The target is a RelE/ParE family toxin from a type II toxin-antitoxin system of the Terrabacteria group, and the sequence below may be only one domain of it. The site poses a mixed chemical problem. Strands form a greasy patch, acidic side chains stand around it, and a loop beside it combines lysines and glycines with exposed backbone. A binder has to cover the grease without burying a charge that has no partner, and it has to offer the charged and polar rim something to hold.

Both the structures and the verdicts here are computed, not measured: a structure prediction model scores each interface, and that score decides whether binding is expected to improve or suffer.

The target sequence is: MNLKYKVTFSSEAEKNLRKIDRVTARRIFISLEELSNDPFNNPNTKKMKGKEGMIFRLRVGAYRIIYEVLNNELIIFVVRIGPRGDIYK

The starting binder, a 90-residue minibinder, is: GVERLYRIVRGLKKRFRELVASGANSPEVRKWAFKARDALAKLTLLAHELEGIEERGKEWSEEKVAEAERLIRAVRKYLEKYREEVEAAQ

The starting design meets the target with its first two helices. On helix 1, the binder's Glu3 forms a salt bridge with the target's Lys51, Tyr6 hydrogen-bonds to the backbone of that same lysine, and Lys13 pairs with the target's Glu52 and Glu68. On helix 2, Leu45 sits over the target's Ile55, Ile66 and Val79, with Arg37, Asp38, Ala41, Thr44, His48 and Glu51 arranged along the same face. This design is the first baseline. Each mutant carries one substitution and is compared with the baseline of the moment, which changes only when a mutant beats it.

The first mutant carries K13H, on helix 1. The binder's Lys13 lies along the target's Glu52 and forms salt bridges with both Glu52 and Glu68. The mutant is a poorer predicted binder, so the baseline stays. His13 still rests against Glu52, but both salt bridges are gone. Histidine is shorter than lysine and often uncharged, which probably leaves the two acids less well answered.

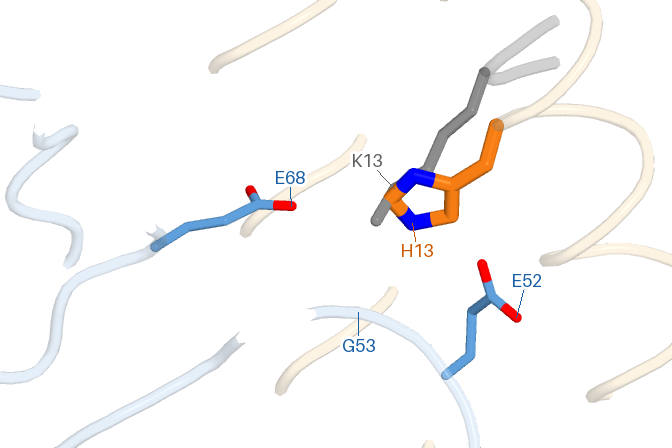
Close-up of K13H, with the old side chain in gray, the new one in orange and the target's Glu52, Gly53 and Glu68 in blue. Only one of the repeated predictions is pictured each time, with dashes for its possible hydrogen bonds; the text counts only contacts that most of the models share.

The next substitution is E84R, on helix 3. Glu84 has no steady contact with the target. The mutant is about as good a predicted binder as the baseline, which is kept. Arg84 finds no steady contact either, so even a full reversal of charge seems to matter little this far from the interface.

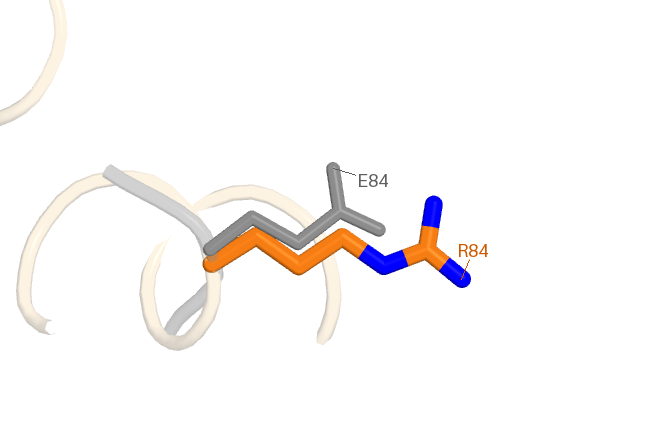
Close-up of E84R, where no target residue is close enough to be drawn.

R56K changes a residue toward the end of helix 2, and here too the original arginine makes no steady contact. The mutant is on a par with the baseline as a predicted binder, and the baseline remains. Lys56 touches nothing steadily. Elsewhere, the binder's Asp38 loses its hydrogen bond to the backbone of the target's Ser11, with no visible penalty. The swap keeps the positive charge and lies outside the contact surface, which probably explains the flat result.

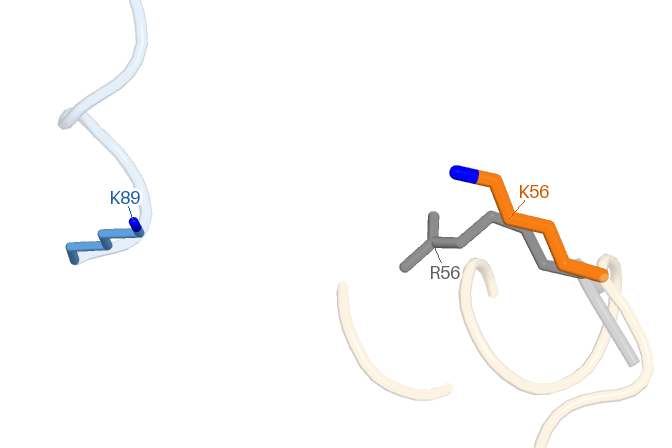
Close-up of R56K, with the target's Lys89 drawn.

V20A trims a side chain on helix 1. The binder's Val20 lies against the target's Glu73. The mutant is neither a better nor a poorer predicted binder to any clear degree, and the baseline carries on. Ala20 no longer reaches the target steadily. A greasy valine beside a charged glutamate probably contributes little, so little is lost with it.

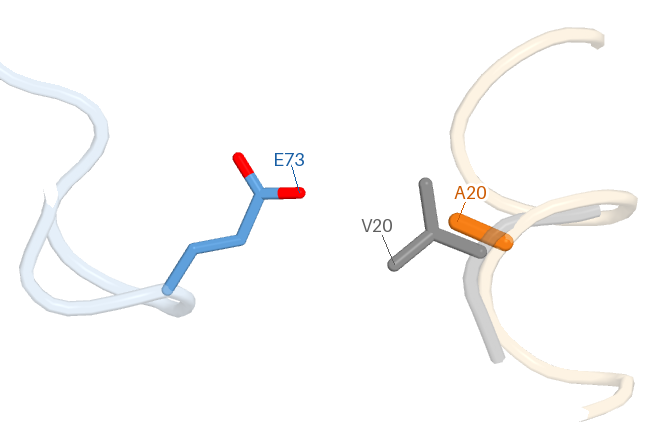
Close-up of V20A, with the target's Glu73 drawn.

L45D goes to the middle of helix 2, where the binder's Leu45 covers the target's Ile55, Ile66 and Val79. The mutant is a far poorer predicted binder, and the baseline is unchanged. The model no longer settles on a reliable placement, so there are no new contacts to read. The likely reason is that aspartate brings a negative charge to a greasy surface that cannot pair with it.

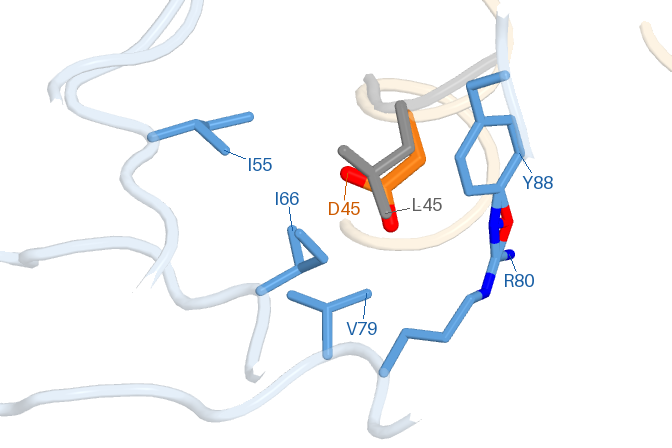
Close-up of L45D laid onto the earlier design's pose, with the target's Ile55, Ile66, Val79, Arg80 and Tyr88 drawn.

E49P falls further along helix 2. The binder's Glu49 does little at the interface beyond grazing the target's Tyr88. The mutant is a poorer predicted binder, and the baseline holds. Again the predicted placement is too uncertain to interpret. Since the lost contact is so small, the trouble probably lies in the binder itself: proline is a poor fit inside a helix, and this helix carries most of the interface.

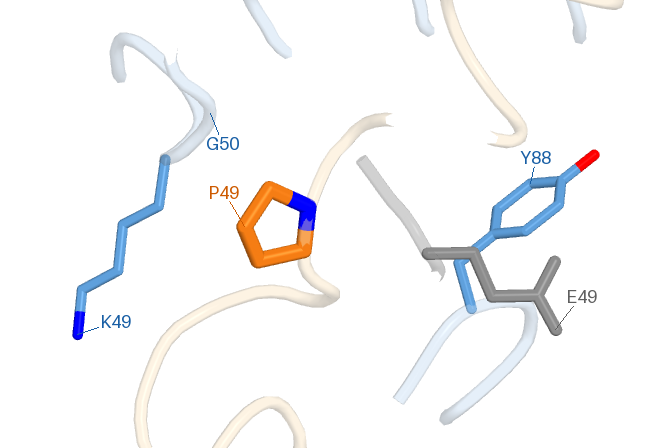
Close-up of E49P laid onto the earlier design's pose, with the target's Lys49, Gly50 and Tyr88 drawn.

D38G removes a whole side chain from helix 2. The binder's Asp38 hydrogen-bonds to the target's Ser11, both to its side chain and to its backbone. The mutant is roughly the baseline's equal as a predicted binder, and the baseline stays in place. Gly38 only brushes the target's Phe77, and both hydrogen bonds disappear. In their place the binder's Arg10 gains a salt bridge with Glu52, and its Lys42 settles against Glu12 and pairs with it. These new charge pairs may offset the loss.

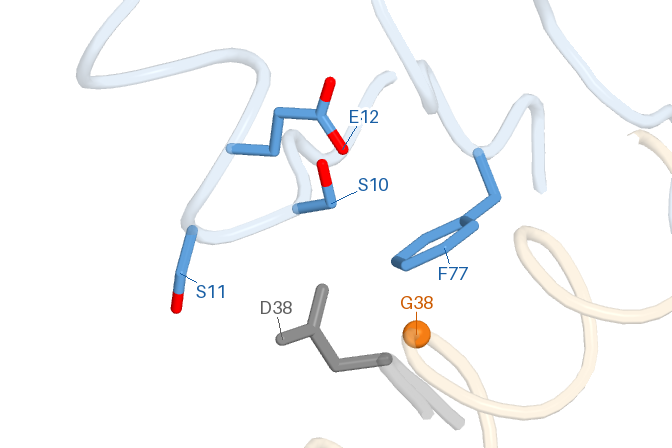
Close-up of D38G, with the target's Ser10, Ser11, Glu12 and Phe77 drawn.

R37M also lies on helix 2. The binder's Arg37 rests along the target's Leu70 and Phe77 and forms a salt bridge with Glu73. As a predicted binder the mutant matches the baseline, which is retained. Met37 keeps Leu70 and Phe77 and adds Ile75, but gives up the salt bridge. Around it, Arg10 gains a salt bridge with Glu52 while Lys13 loses its own, and Ala41 lets go of Val79. Methionine is long and greasy, so its added nonpolar contact plausibly makes up for the missing charge.

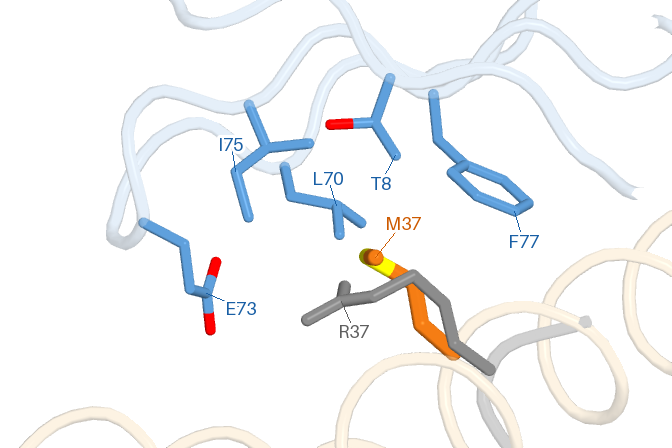
Close-up of R37M, with the target's Thr8, Leu70, Glu73, Ile75 and Phe77 drawn.

E51Y changes the part of helix 2 that faces the target's lysine-glycine loop. The binder's Glu51 lies against the target's Lys51 and hydrogen-bonds to its backbone. The mutant is a better predicted binder and becomes the new baseline. Tyr51 spreads over the target's Lys49, Gly50 and Lys51. Nearby, the binder's Tyr6 picks up Gly50, His48 picks up Lys49, and Leu45 shifts toward Met48, letting go of Ile55 and Val79. The broad aromatic ring probably covers more of this loop than glutamate can, and that appears to outweigh the lost hydrogen bond.

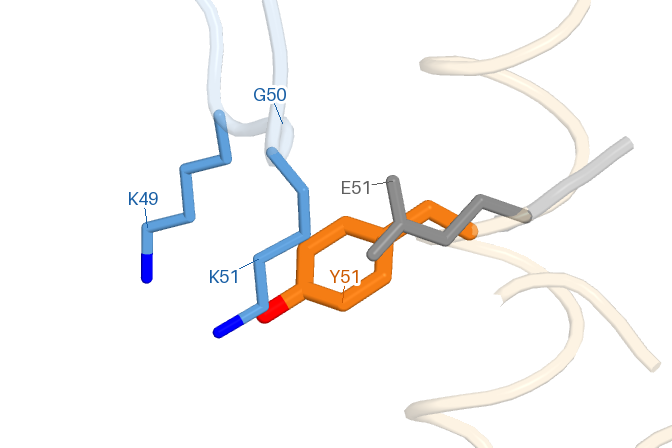
Close-up of E51Y, with the target's Lys49, Gly50 and Lys51 drawn.

R37S returns to position 37, now beside Tyr51. Arg37 still lies along the target's Leu70 and Phe77 and pairs with Glu73. The mutant is a far poorer predicted binder, so Arg37 stays in the baseline. No trustworthy placement emerges. Serine is too short to cover the greasy residues as arginine and methionine do, and it has no charge for Glu73. Losing both at once may be what hurts, since methionine, which loses only the charge, is tolerated in the starting design.

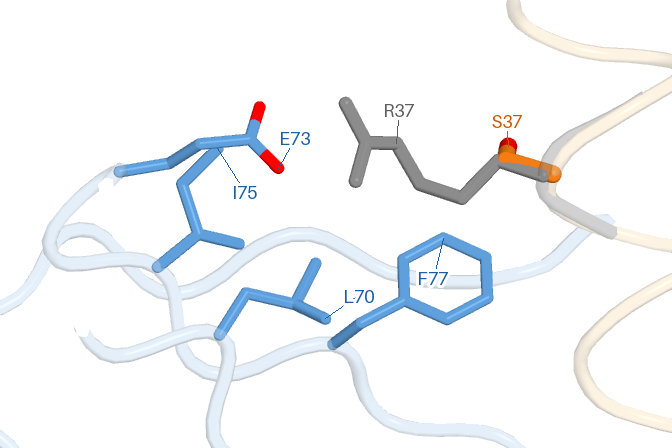
Close-up of R37S laid onto the earlier design's pose, with the target's Leu70, Glu73, Ile75 and Phe77 drawn.

T44D sits one residue before Leu45. In this baseline the binder's Thr44 rests against the target's Ile55. The mutant is a much poorer predicted binder, and the baseline does not move. The model cannot place it with confidence. Aspartate probably suits neither neighbor: Ile55 is greasy, and the nearby Glu52 is negative and would repel it.

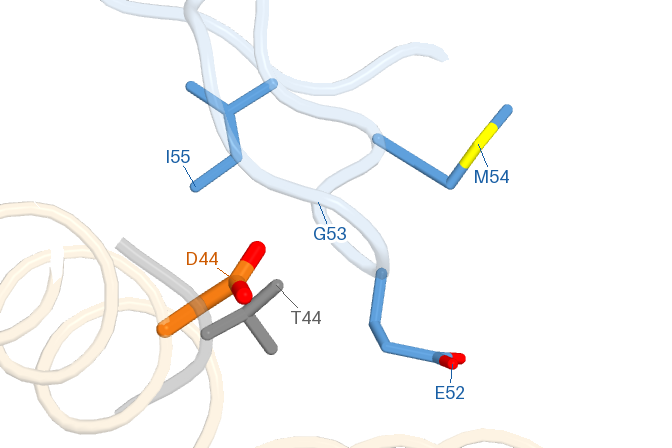
Close-up of T44D, with the target's Glu52, Gly53, Met54 and Ile55 drawn.

L45Q tests the central leucine with a side chain that is polar but uncharged. With Tyr51 in place, the binder's Leu45 touches the target's Met48, Ile66 and Tyr88. The mutant is a far poorer predicted binder, and the baseline keeps its leucine. The placement is lost once more. Glutamine is similar to leucine in size, so polarity is the likelier culprit, which means a charge is not needed to do the damage.

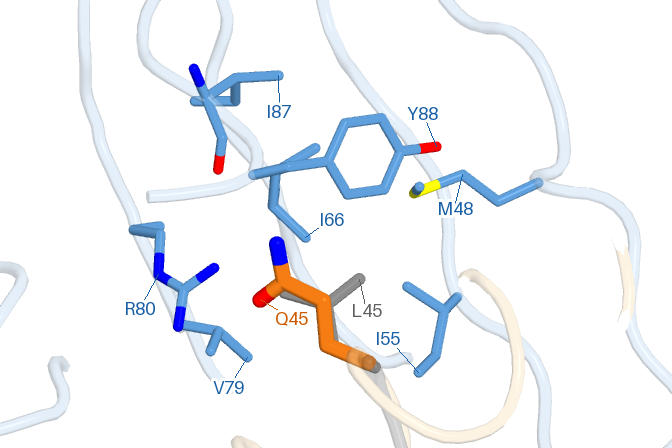
Close-up of L45Q laid onto the earlier design's pose, with the target's Met48, Ile55, Ile66, Val79, Arg80, Ile87 and Tyr88 drawn.

K42F is a substitution on helix 2, at a position where the binder's Lys42 makes only slight contact with the target's Glu12. The mutant is a far better predicted binder and takes over as the baseline. Phe42 lies across the target's Glu12, Val79 and Arg80. Asp38 gains contact with Ser10 and a hydrogen bond to the backbone of Ser11, while Arg37 gives up Leu70 and its salt bridge with Glu73. The likely gain is the phenyl ring itself, which covers Val79 and the greasy part of the arginine side chain, where lysine covered almost nothing.

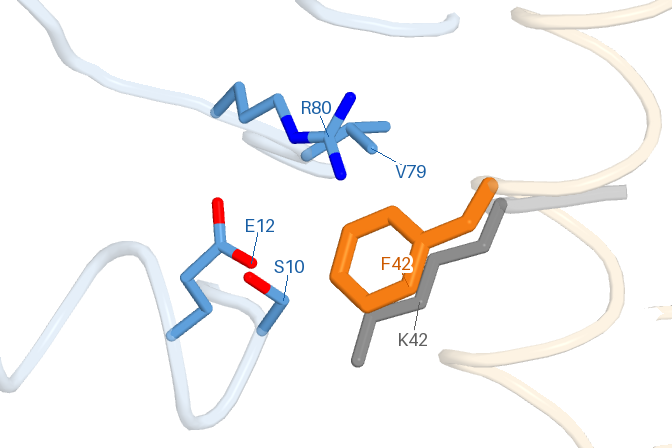
Close-up of K42F, with the target's Ser10, Glu12, Val79 and Arg80 drawn.

H48Q alters a residue that works against the loop. The binder's His48 touches the target's Lys49, Gly50, Glu52 and Ile55 and hydrogen-bonds to the backbone of Glu52. The mutant is a far poorer predicted binder, and the baseline stands. Gln48 keeps Gly50 and Ile55 and hydrogen-bonds to the backbone of Lys49 instead, while Leu45 loses Met48. One hydrogen bond replaces another, so the difference probably lies in the flat aromatic ring and the contact area that goes with it.

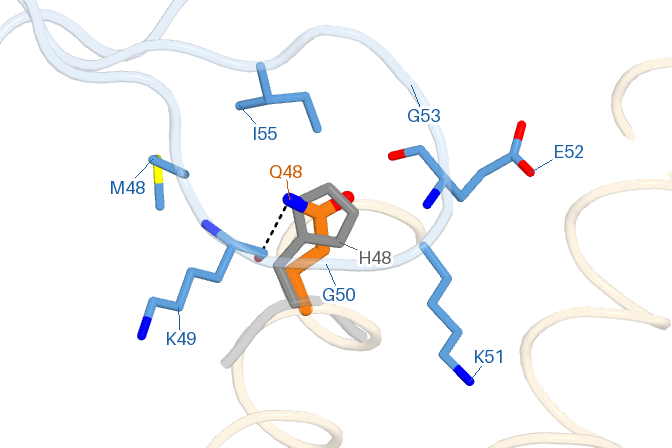
Close-up of H48Q, with the target's Met48, Lys49, Gly50, Lys51, Glu52, Gly53 and Ile55 drawn.

L45R puts a long, positively charged side chain at the central position. The binder's Leu45 now touches the target's Met48, Ile66, Arg80 and Tyr88. The mutant is a much poorer predicted binder, and the baseline is kept. There is no dependable placement to examine. Arginine would bring its charge into a greasy pocket and close to the target's own Arg80, a poor match on both counts.

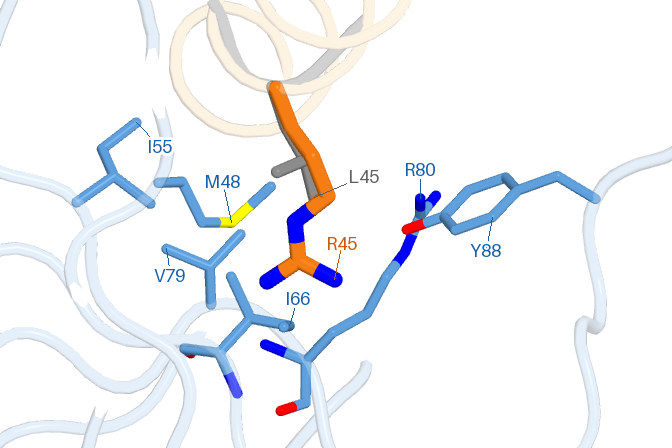
Close-up of L45R laid onto the earlier design's pose, with the target's Met48, Ile55, Ile66, Val79, Arg80 and Tyr88 drawn.

A41S adds a single hydroxyl group on helix 2. The binder's Ala41 rests against the target's Phe77 and Val79. The mutant is a better predicted binder and becomes the baseline. Ser41 hydrogen-bonds to the target's Glu68 and stays against Phe77, though it gives up Val79. Glu3 regains a salt bridge with the target's Lys51, Val9 reaches Glu52, and Lys13 loses its salt bridge with Glu52. The new hydrogen bond probably matters most, since it gives an acidic residue at the edge of the grease a polar partner at almost no cost in size.

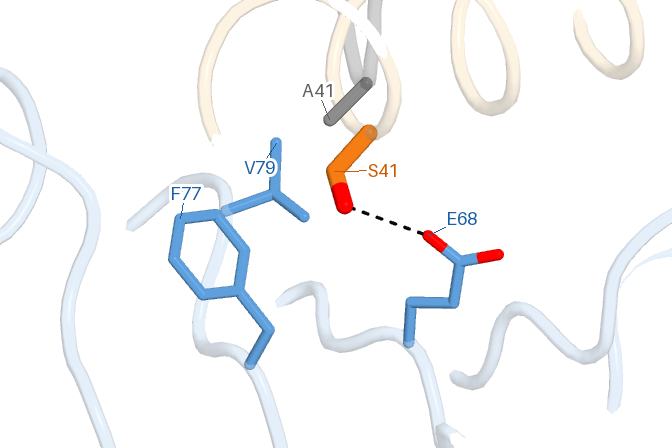
Close-up of A41S, with the target's Glu68, Phe77 and Val79 drawn.

K13R revisits helix 1. In the current baseline the binder's Lys13 lies against the target's Glu52 and forms a salt bridge with Glu68. The mutant is a poorer predicted binder, and the baseline keeps its lysine. Arg13 still lies against Glu52 and pairs with both Glu52 and Glu68, and His48 gains a hydrogen bond to the backbone of Glu52. On paper these contacts look at least as good as before, so they do not explain the result.

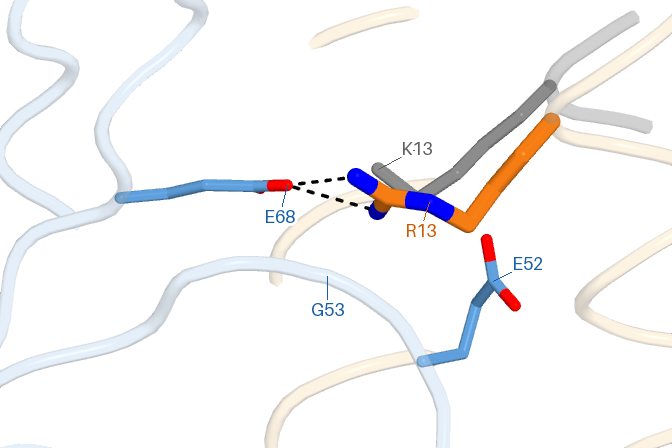
Close-up of K13R, with the target's Glu52, Gly53 and Glu68 drawn.

K13A cuts the same side chain back to a methyl group, removing the contact with Glu52 and the salt bridge with Glu68. The mutant is a far poorer predicted binder, and the baseline is untouched. Ala13 has no steady contact with the target. The binder's Asp38 and Phe42 also lose Ser10, and His48 loses its hydrogen bond to the backbone of Gly53. Alanine has neither the length nor the charge to answer the two acids, which is the probable root of the loss.

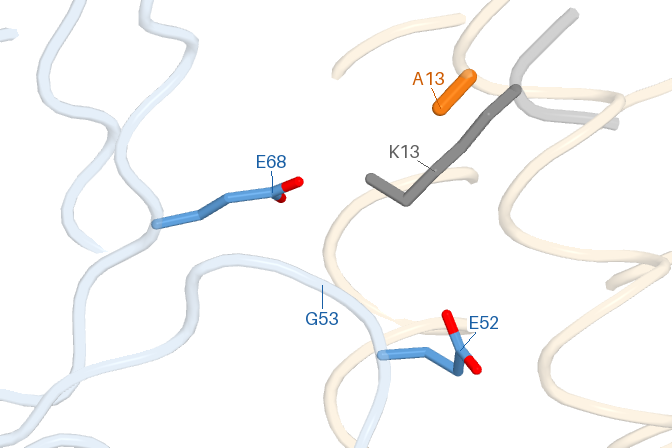
Close-up of K13A, with the target's Glu52, Gly53 and Glu68 drawn.

Y51Q replaces the tyrosine that lies over the target's Lys49, Gly50 and Lys51. The mutant is a far poorer predicted binder, and the baseline keeps Tyr51. Gln51 has only faint contact with the same three residues. His48 gains hydrogen bonds to the backbones of Lys49 and Glu52 but loses the one to Gly53, along with its contact with Met48. The extra hydrogen bonds evidently do not make up the difference, and the missing aromatic surface is the likely reason.

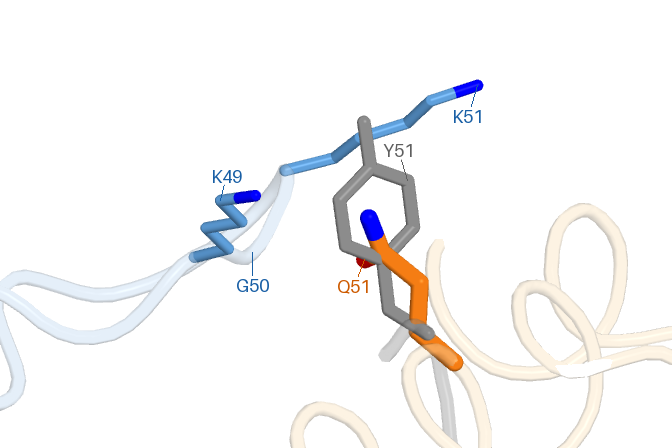
Close-up of Y51Q, with the target's Lys49, Gly50 and Lys51 drawn.

The overall best is therefore the design that carries E51Y, K42F and A41S together, and it is a far better predicted binder than the starting design. Its sequence is: GVERLYRIVRGLKKRFRELVASGANSPEVRKWAFKARDALSFLTLLAHELYGIEERGKEWSEEKVAEAERLIRAVRKYLEKYREEVEAAQ

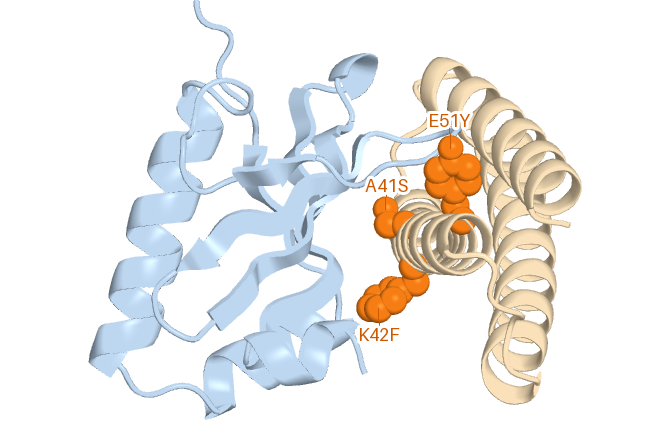
The whole final complex, with the target in pale blue, the binder in pale orange and the side chains that differ from the start shown as orange spheres.

Taken together, the predictions favor a binder that lays helix 2 across the greasy strands and uses helix 1 to answer the acids beside them. The center of the interface is position 45, which wants a greasy side chain: aspartate, glutamine and arginine all fail there, so both charge and polarity are best avoided. Next to it, threonine at 44 is strongly preferred to aspartate, the only alternative tried.

Around that center, aromatic residues do well. Phenylalanine at 42 covers Val79 and Arg80 far better than lysine does. Tyrosine at 51 suits the lysine-glycine loop better than glutamate or glutamine, and histidine at 48 is much preferred to glutamine. Hydrogen bonds alone do not replace these rings.

The target's acids need well-chosen partners. Lysine at 13 is favored over histidine, arginine and alanine, though the contacts do not show why arginine falls short. Serine at 41 stays small enough for its place and gives Glu68 a hydrogen bond. Position 37 needs reach: arginine and methionine score alike in the starting design, while serine, tried later, fails badly.

Some positions are more forgiving. Changes at 20, 56 and 84 make no clear difference in the starting design, and neither does glycine at 38, although that was not retested once Phe42 was in place. Forgiving does not mean free of limits, however: proline at 49 hurts even though the residue it replaces hardly meets the target, so helix 2 should be kept intact along its length.